# Mutations at an antibody interface with an Actinocatenispora N-acetyltransferase domain

The starting design is an antibody Fv set against an N-acetyltransferase domain-containing protein from Actinocatenispora. Its heavy chain (HC) reaches the target's helices and strands, while its light chain (LC) lies along a stretch of strand and loop. All structures and binding effects here are computed, and none was measured experimentally.

Target: MNTIEVPEVRDAGAVARMHLRAWYETYDQDGSGVDAAWIAQNLGHLGTAAGIDGWAAEIAVARREPERVFCRIVRTITEVGATTDGATAIDAVTGAGTVRADGDAGGGAPVVGFLYGRRADTVTLGPMYLLAEAQGTGVADLLMGEFLGWAGAAPIRLWVSEFNTRAVRFYTRYGFVATGERELWRDRLRNVRMVRPAGG

Starting Fv: VH: EVKLLESGGGLVQPGGSLKLSCAASGFTFGDAYMNWVRQAPGKGLEWIGEIKLPFGLLNYTPSLKDKFIISRDNAKNTLYLQMIKVRSEDTALYYCVRGKDSIEPFESWGQGTLVTVSA VL: QAVVTQESALTTSPGETVTLTCRSSTGAITEEKHVNWVQEKPDHLFTGLIGGTSKRFPGVPARFSGSLIGDKAALTITGAQTEDEAIYFCALNGENGYVFGGGTKLTVL

Modelled complex:
Amino acid sequence: MNTIEVPEVRDAGAVARMHLRAWYETYDQDGSGVDAAWIAQNLGHLGTAAGIDGWAAEIAVARREPERVFCRIVRTITEVGATTDGATAIDAVTGAGTVRADGDAGGGAPVVGFLYGRRADTVTLGPMYLLAEAQGTGVADLLMGEFLGWAGAAPIRLWVSEFNTRAVRFYTRYGFVATGERELWRDRLRNVRMVRPAGG
Amino acid sequence: EVKLLESGGGLVQPGGSLKLSCAASGFTFGDAYMNWVRQAPGKGLEWIGEIKLPFGLLNYTPSLKDKFIISRDNAKNTLYLQMIKVRSEDTALYYCVRGKDSIEPFESWGQGTLVTVSA
Amino acid sequence: QAVVTQESALTTSPGETVTLTCRSSTGAITEEKHVNWVQEKPDHLFTGLIGGTSKRFPGVPARFSGSLIGDKAALTITGAQTEDEAIYFCALNGENGYVFGGGTKLTVL
Repeated sequence: MNTIEVPEVRDAGAVARMHLRAWYETYDQDGSGVDAAWIAQNLGHLGTAAGIDGWAAEIAVARREPERVFCRIVRTITEVGATTDGATAIDAVTGAGTVRADGDAGGGAPVVGFLYGRRADTVTLGPMYLLAEAQGTGVADLLMGEFLGWAGAAPIRLWVSEFNTRAVRFYTRYGFVATGERELWRDRLRNVRMVRPAGG
Repeated sequence: EVKLLESGGGLVQPGGSLKLSCAASGFTFGDAYMNWVRQAPGKGLEWIGEIKLPFGLLNYTPSLKDKFIISRDNAKNTLYLQMIKVRSEDTALYYCVRGKDSIEPFESWGQGTLVTVSA
Repeated sequence: QAVVTQESALTTSPGETVTLTCRSSTGAITEEKHVNWVQEKPDHLFTGLIGGTSKRFPGVPARFSGSLIGDKAALTITGAQTEDEAIYFCALNGENGYVFGGGTKLTVL
């Protein structure tokens, strides 16, 4: 069973570790243009104090200024996930290249997804990630529904990896269309811009 | 209006350390894409690195990443550049540069702060 | 690491159209490189002109335009003015961040 909530600052560690794991699950595959070593080099800071502090800062802003920053996390509630026999919080931090969802110092069930957004000159969606165990559960649609409610009538823009056709189809279903604008992030990841027009 | 004011430059001996600051105003600092760029005397521009919001993602010119540390303090609207083990070739004007994202990174520039590395 | 090459100097006259170019040692410049153009006026006064290859920053005069021409990026000044006398740098997004060209000194006589 998946639940959606506004994170507390103390959840930053769990969210940062989940964020790094989501990069490995999403991009450590044939055809992405990157591999595990590249991800460790470019995103590995998410598993460090710097990444936890970055997440803590964003969560604090989301709580202090909810009209400017949208942040929701997804937790999975399972009695099996709480056992030492399964995957424990202790094991989640000991592997150099292995990060697992857990219910660590944040005091809750494991974090298995999030959606982040900002309102500045425009509304920006992203990043958004779900771990494999949260995919296909309908929670992505619930997250998007909350985000769209928060965004209101404003146009929304995002970057999505061209490789990630599942994400592209998901955003297309919600009225996002490709603009033709492209980015080659760090000369390796091809991203395309998508926009959902005003008025929804 | 966007304003970027660098400070902390000055004379430093080879092997020394220096921390540069950039006070920012006229925009929401937490939304900005920030860079450090330098210009050595009689030379062109060299990109030092970036700090990307959200989440403080860092990237550096590879030859500089063990010498320079970019950080920020959102409460003070201040970007920092920590320089360590400086050498004579680090003598330059150092610029704080603000953009909207990785596509438009170099919109607004500060006046620069001069670092002189001399024995 | 890429080497970004620009003309060292160009001369034009008021009212003329002049094109500055930017070339990469790693191959043809594509839209994904997101070329930026920056102007330096006397006493190290830097101003952004173009981002995303062709998008003018707010307040930049319409006579400045960015494009791709063949395998190069280009900054075109249509109807150059005397205040356009400056040094112009291009920047390309590469594997390890941005790389600046050496700059083109434009003289308007």

Numbering is sequential along each chain. HC F55 sits among target H19, W55, E58, Y116 and P127, and HC D31 pairs with target R68 and R118. LC E32 and LC K33 form salt bridges with target R190 and D187, respectively. Each step is compared with the parent sequence, the best design so far.

## Step 1: HC D101S

HC D101S, in CDR-H3, is predicted to impair binding greatly. The aspartate only grazes target R193, and the serine variant cannot be placed reliably. Its charge or its influence on loop shape may matter, but so faint a contact does not explain the loss.

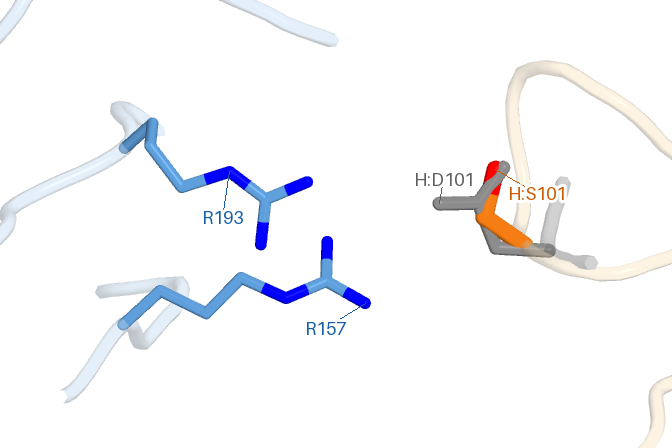
HC D101S near target R157 and R193, with the old side chain gray, the new one orange and target residues blue. Only one of the repeated predictions is pictured each time, with dashes for its possible hydrogen bonds; the description keeps to bonds found in a majority of the models.

## Step 2: HC F55V and LC G94Y

With HC F55V and LC G94Y, predicted affinity falls sharply, and the pose becomes uncertain. Valine in CDR-H2 probably cannot fill the phenyl ring's partly aromatic pocket, while tyrosine may crowd CDR-L3, where glycine skims target R186 and D187. Either could be responsible.

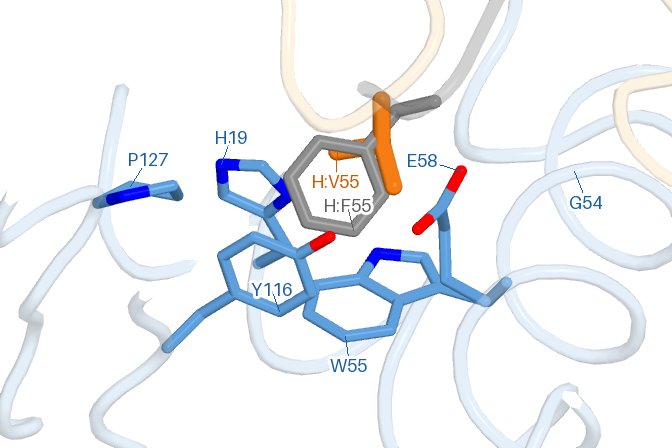
HC F55V among target H19, G54, W55, E58, Y116 and P127.

## Step 3: HC D31T and LC G94A

Predicted binding is much weaker with HC D31T and LC G94A, and no dependable pose emerges. Threonine in CDR-H1 lacks the charge that paired with target R68 and R118. Alanine may also restrict a backbone that needs glycine's freedom.

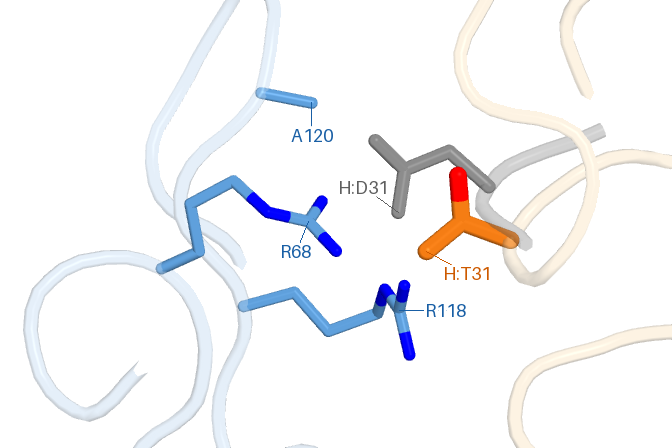
HC D31T, overlaid on the parent's pose, with target R68, R118 and A120.

## Step 4: HC N59E and LC G94D

The combination of HC N59E and LC G94D is expected to hurt. HC N59, in CDR-H2, rests against target R186, which an acid could complement, but the variant's placement is unresolved. An acid at LC 94 might be repelled by target D187.

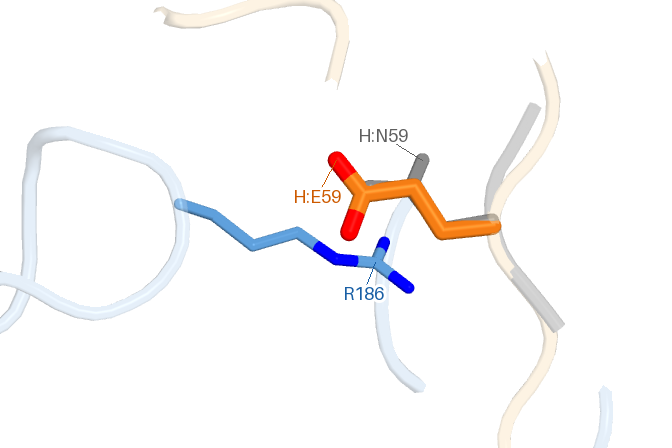
HC N59E beside target R186.

## Step 5: HC N59D

HC N59D alone leaves predicted affinity about the same. Aspartate keeps the contact with target R186 and adds a salt bridge, whose benefit may be offset by the cost of stripping water from the charges.

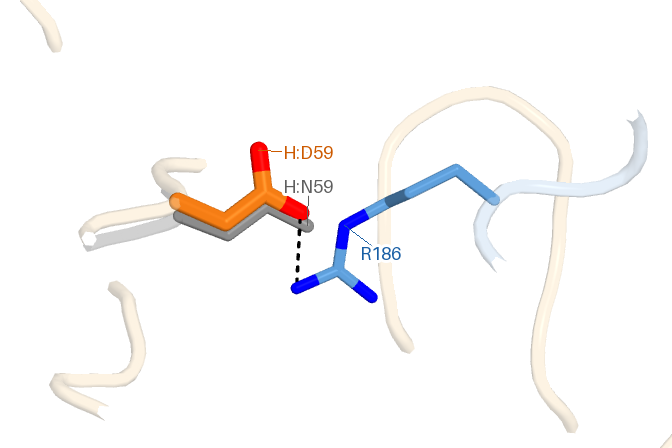
HC N59D beside target R186.

## Step 6: HC F55I and HC L57H

Predicted affinity falls with HC F55I and HC L57H, both in CDR-H2. Isoleucine is hydrophobic but lacks the flat ring, and histidine puts a polar group where leucine leaned on target H45. Without a trustworthy pose, their effects remain conjectural.

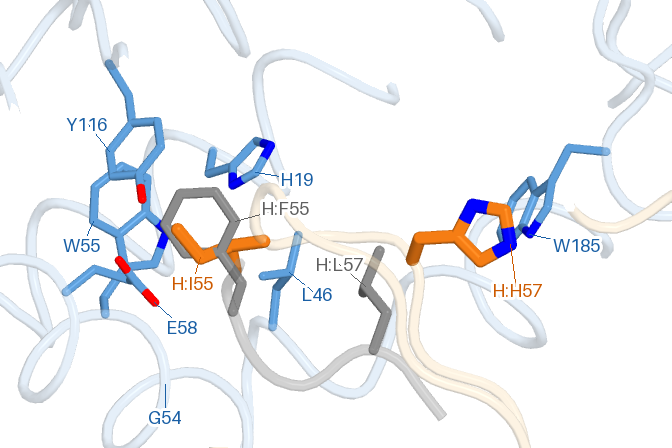
HC F55I and HC L57H with target H19, L46, W55, E58, Y116 and W185.

## Step 7: HC L53P and LC N93P

Together, HC L53P and LC N93P are predicted to improve binding. HC 53 goes from no lasting contact to brushing target R118, LC 93 loses its light touch on target L184 and D187, and HC F55 gains contact with target G54. The prolines may stiffen CDR-H2 and CDR-L3 in useful shapes, though neither is tested alone. Both enter the parent sequence.

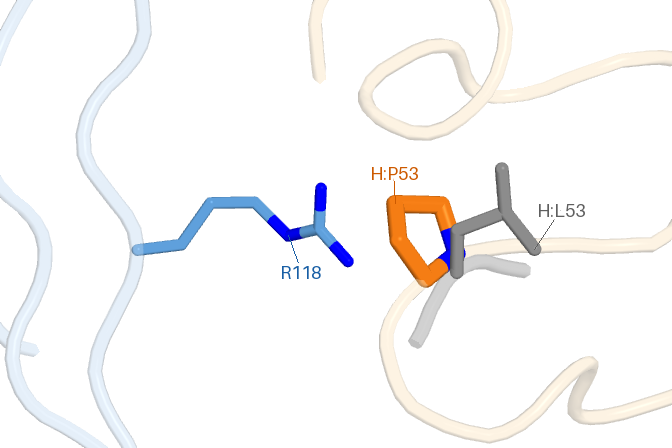
HC L53P near target R118.

## Step 8: HC G30Q and HC F55S

HC G30Q with HC F55S makes predicted binding far weaker, leaving no credible pose. HC G30, in CDR-H1, has no persistent contact in this parent, whereas HC F55 is extensively engaged. A small, polar serine would probably leave its pocket largely empty, although glutamine may contribute to the loss.

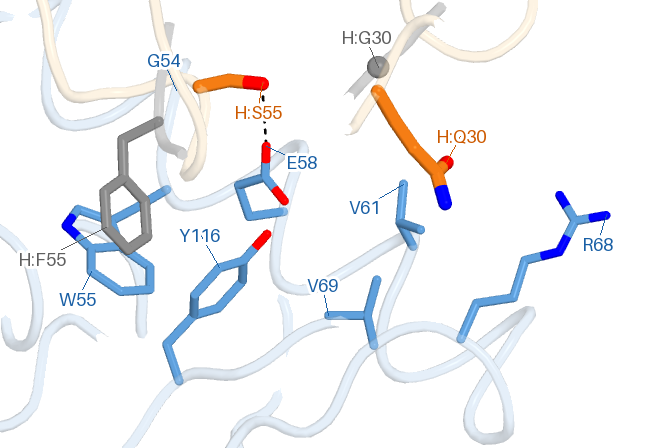
HC F55S and HC G30Q with target W55, E58, V61, R68 and Y116.

## Step 9: HC S102G and LC E32D

HC S102G and LC E32D are expected to hurt considerably. Glycine removes the CDR-H3 hydrogen bond to target E183, and HC F55 loses contact with target G54. In CDR-L1, aspartate retains the bridge to target R190 and lies against target R182, E183 and L184. The missing hydroxyl or a looser CDR-H3 is therefore the likelier cause, though not an isolated one.

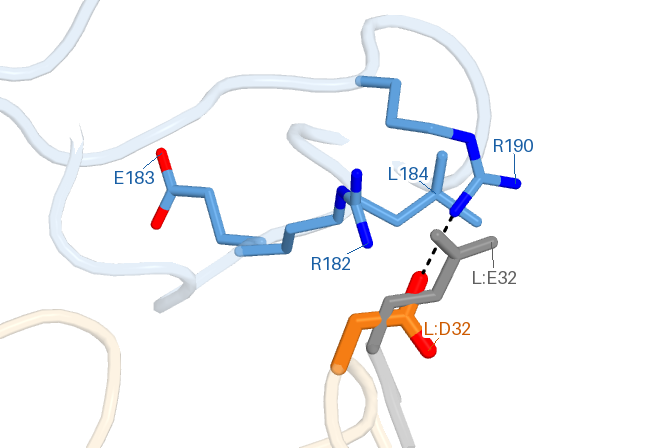
LC E32D with target R182, E183, L184 and R190.

## Step 10: HC F55Y and LC K33N

Predicted affinity drops steeply with HC F55Y and LC K33N, and the binding mode is unclear. Tyrosine keeps the ring but adds a hydroxyl that the pocket may not accommodate. Asparagine in CDR-L1 cannot replace lysine's salt bridge to target D187.

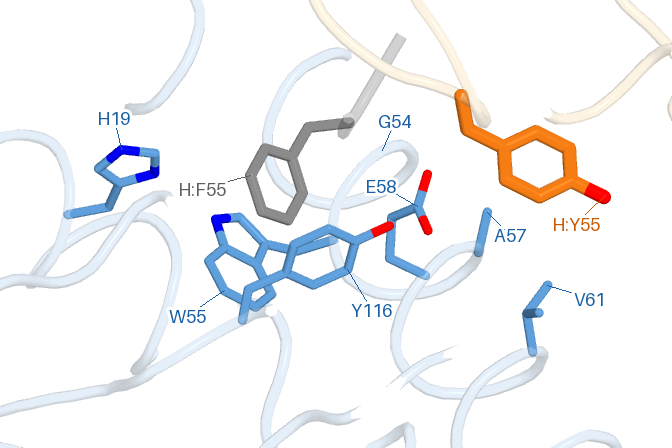
HC F55Y, overlaid on the parent's pose, with target H19, W55, E58 and Y116.

## Step 11: HC G30I and HC L57I

Predicted binding is essentially unchanged by HC G30I and HC L57I. HC I30 makes glancing contact with target V61, R68 and R118, while HC I57 meets target H45 more loosely than leucine did. LC E95 settles against target D187, and HC L58 loses its backbone hydrogen bond to target R186. Gains and losses may cancel, and the parent sequence stays.

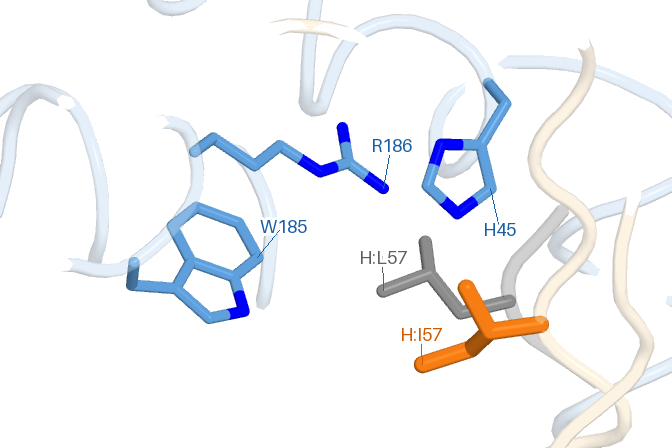
HC L57I near target H45, W185 and R186.

## Step 12: HC N59G

Predicted affinity rises with HC N59G. Contact with target R186 becomes marginal at this position, but HC E50 now forms a salt bridge with that arginine. HC L57 reaches target L46, and the HC L58 backbone hydrogen-bonds to target H45. Removing the side chain seems to let its neighbours engage, outweighing the loss of contacts from HC F55 to target G54 and the E58 hydrogen bond, and from LC H34 to target R182. The mutation is carried forward.

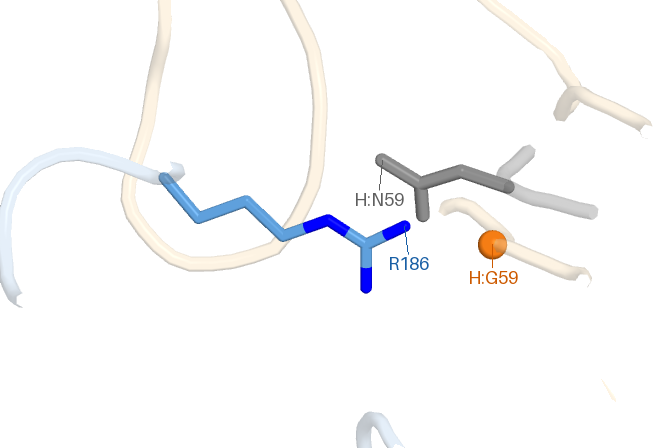
HC N59G beside target R186.

## Step 13: HC T28I and LC E95K

With HC T28I and LC E95K, predicted binding is much stronger. HC 28, in CDR-H1, gives up a faint contact with target R68. In CDR-L3, glutamate's salt bridge to target R188 is lost, but lysine lies against target W38 and R188 and makes a backbone hydrogen bond with W38. Framework HC P62 also gains target Q41, and HC I103 gains target E183.

Lysine's long hydrocarbon stem suits a tryptophan surface, which may outweigh its like charge near target R188. The two mutations are not separated, and both join the parent sequence.

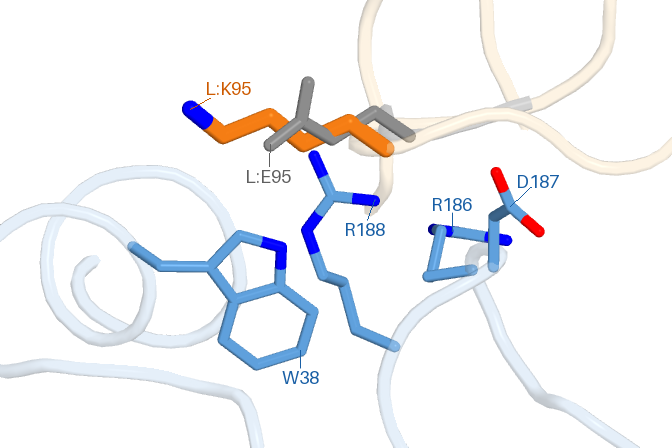
LC E95K with target W38, R186, D187 and R188.

## Step 14: LC E32L and LC P93I

LC E32L and LC P93I are predicted to impair binding severely. In this parent, LC E32 bridges target R182 and R190 and shares a backbone hydrogen bond with target L184. Leucine loses these bonds, merely resting against target R182 and E183. LC I93 meets target R186 and other contacts form, but HC I103 leaves target W159 and E183, and HC P62 leaves target Q41. The lost charge and proline constraint may both contribute.

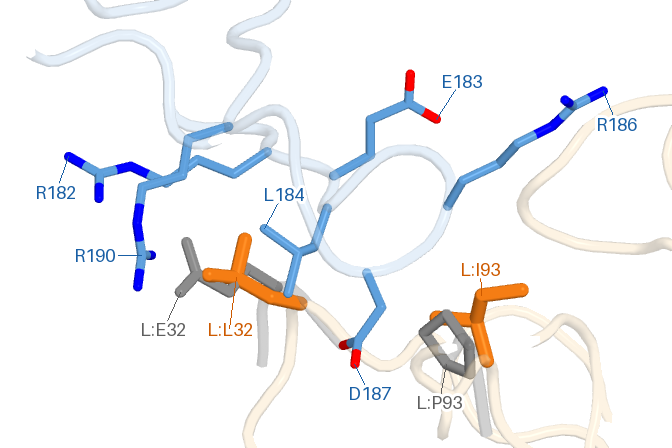
LC E32L and LC P93I with target R182, L184, R186, D187 and R190.

## The resulting design and the target's preferences

The best design overall comes from step 13 and carries HC T28I, HC L53P, HC N59G, LC N93P and LC E95K. Its interface is modelled with confidence, and predicted binding is far stronger than at the start.

Final Fv: VH: EVKLLESGGGLVQPGGSLKLSCAASGFIFGDAYMNWVRQAPGKGLEWIGEIKPPFGLLGYTPSLKDKFIISRDNAKNTLYLQMIKVRSEDTALYYCVRGKDSIEPFESWGQGTLVTVSA VL: QAVVTQESALTTSPGETVTLTCRSSTGAITEEKHVNWVQEKPDHLFTGLIGGTSKRFPGVPARFSGSLIGDKAALTITGAQTEDEAIYFCALPGKNGYVFGGGTKLTVL

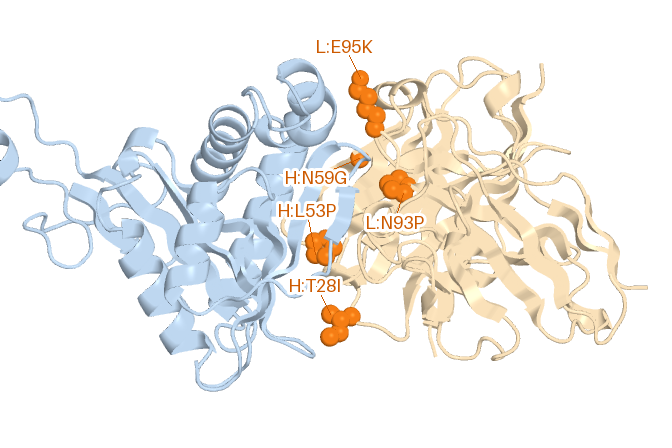
The final complex, with the target pale blue, the binder pale orange and side chains differing from the start as orange spheres.

The predictions favor phenylalanine at HC 55, in the pocket around target W55 and Y116, with hydrophobic support from HC L57 at target H45 and L46 and from HC I103 at target W159. They favor acids at HC 31, HC 50 and LC 32 facing the target's arginines, lysine at LC 33 for target D187, and serine at HC 102 for target E183. Most of this support comes from paired mutations or modelled contacts alone.

Glycine is favored at HC 59, where an added salt bridge brings no predicted gain. Prolines at HC 53 and LC 93 are favored as a pair, as is LC K95, beside target W38, together with HC I28. The predictions discourage replacing HC D101, and every variant that alters HC F55 or LC G94 fares worse, although always with a second mutation present.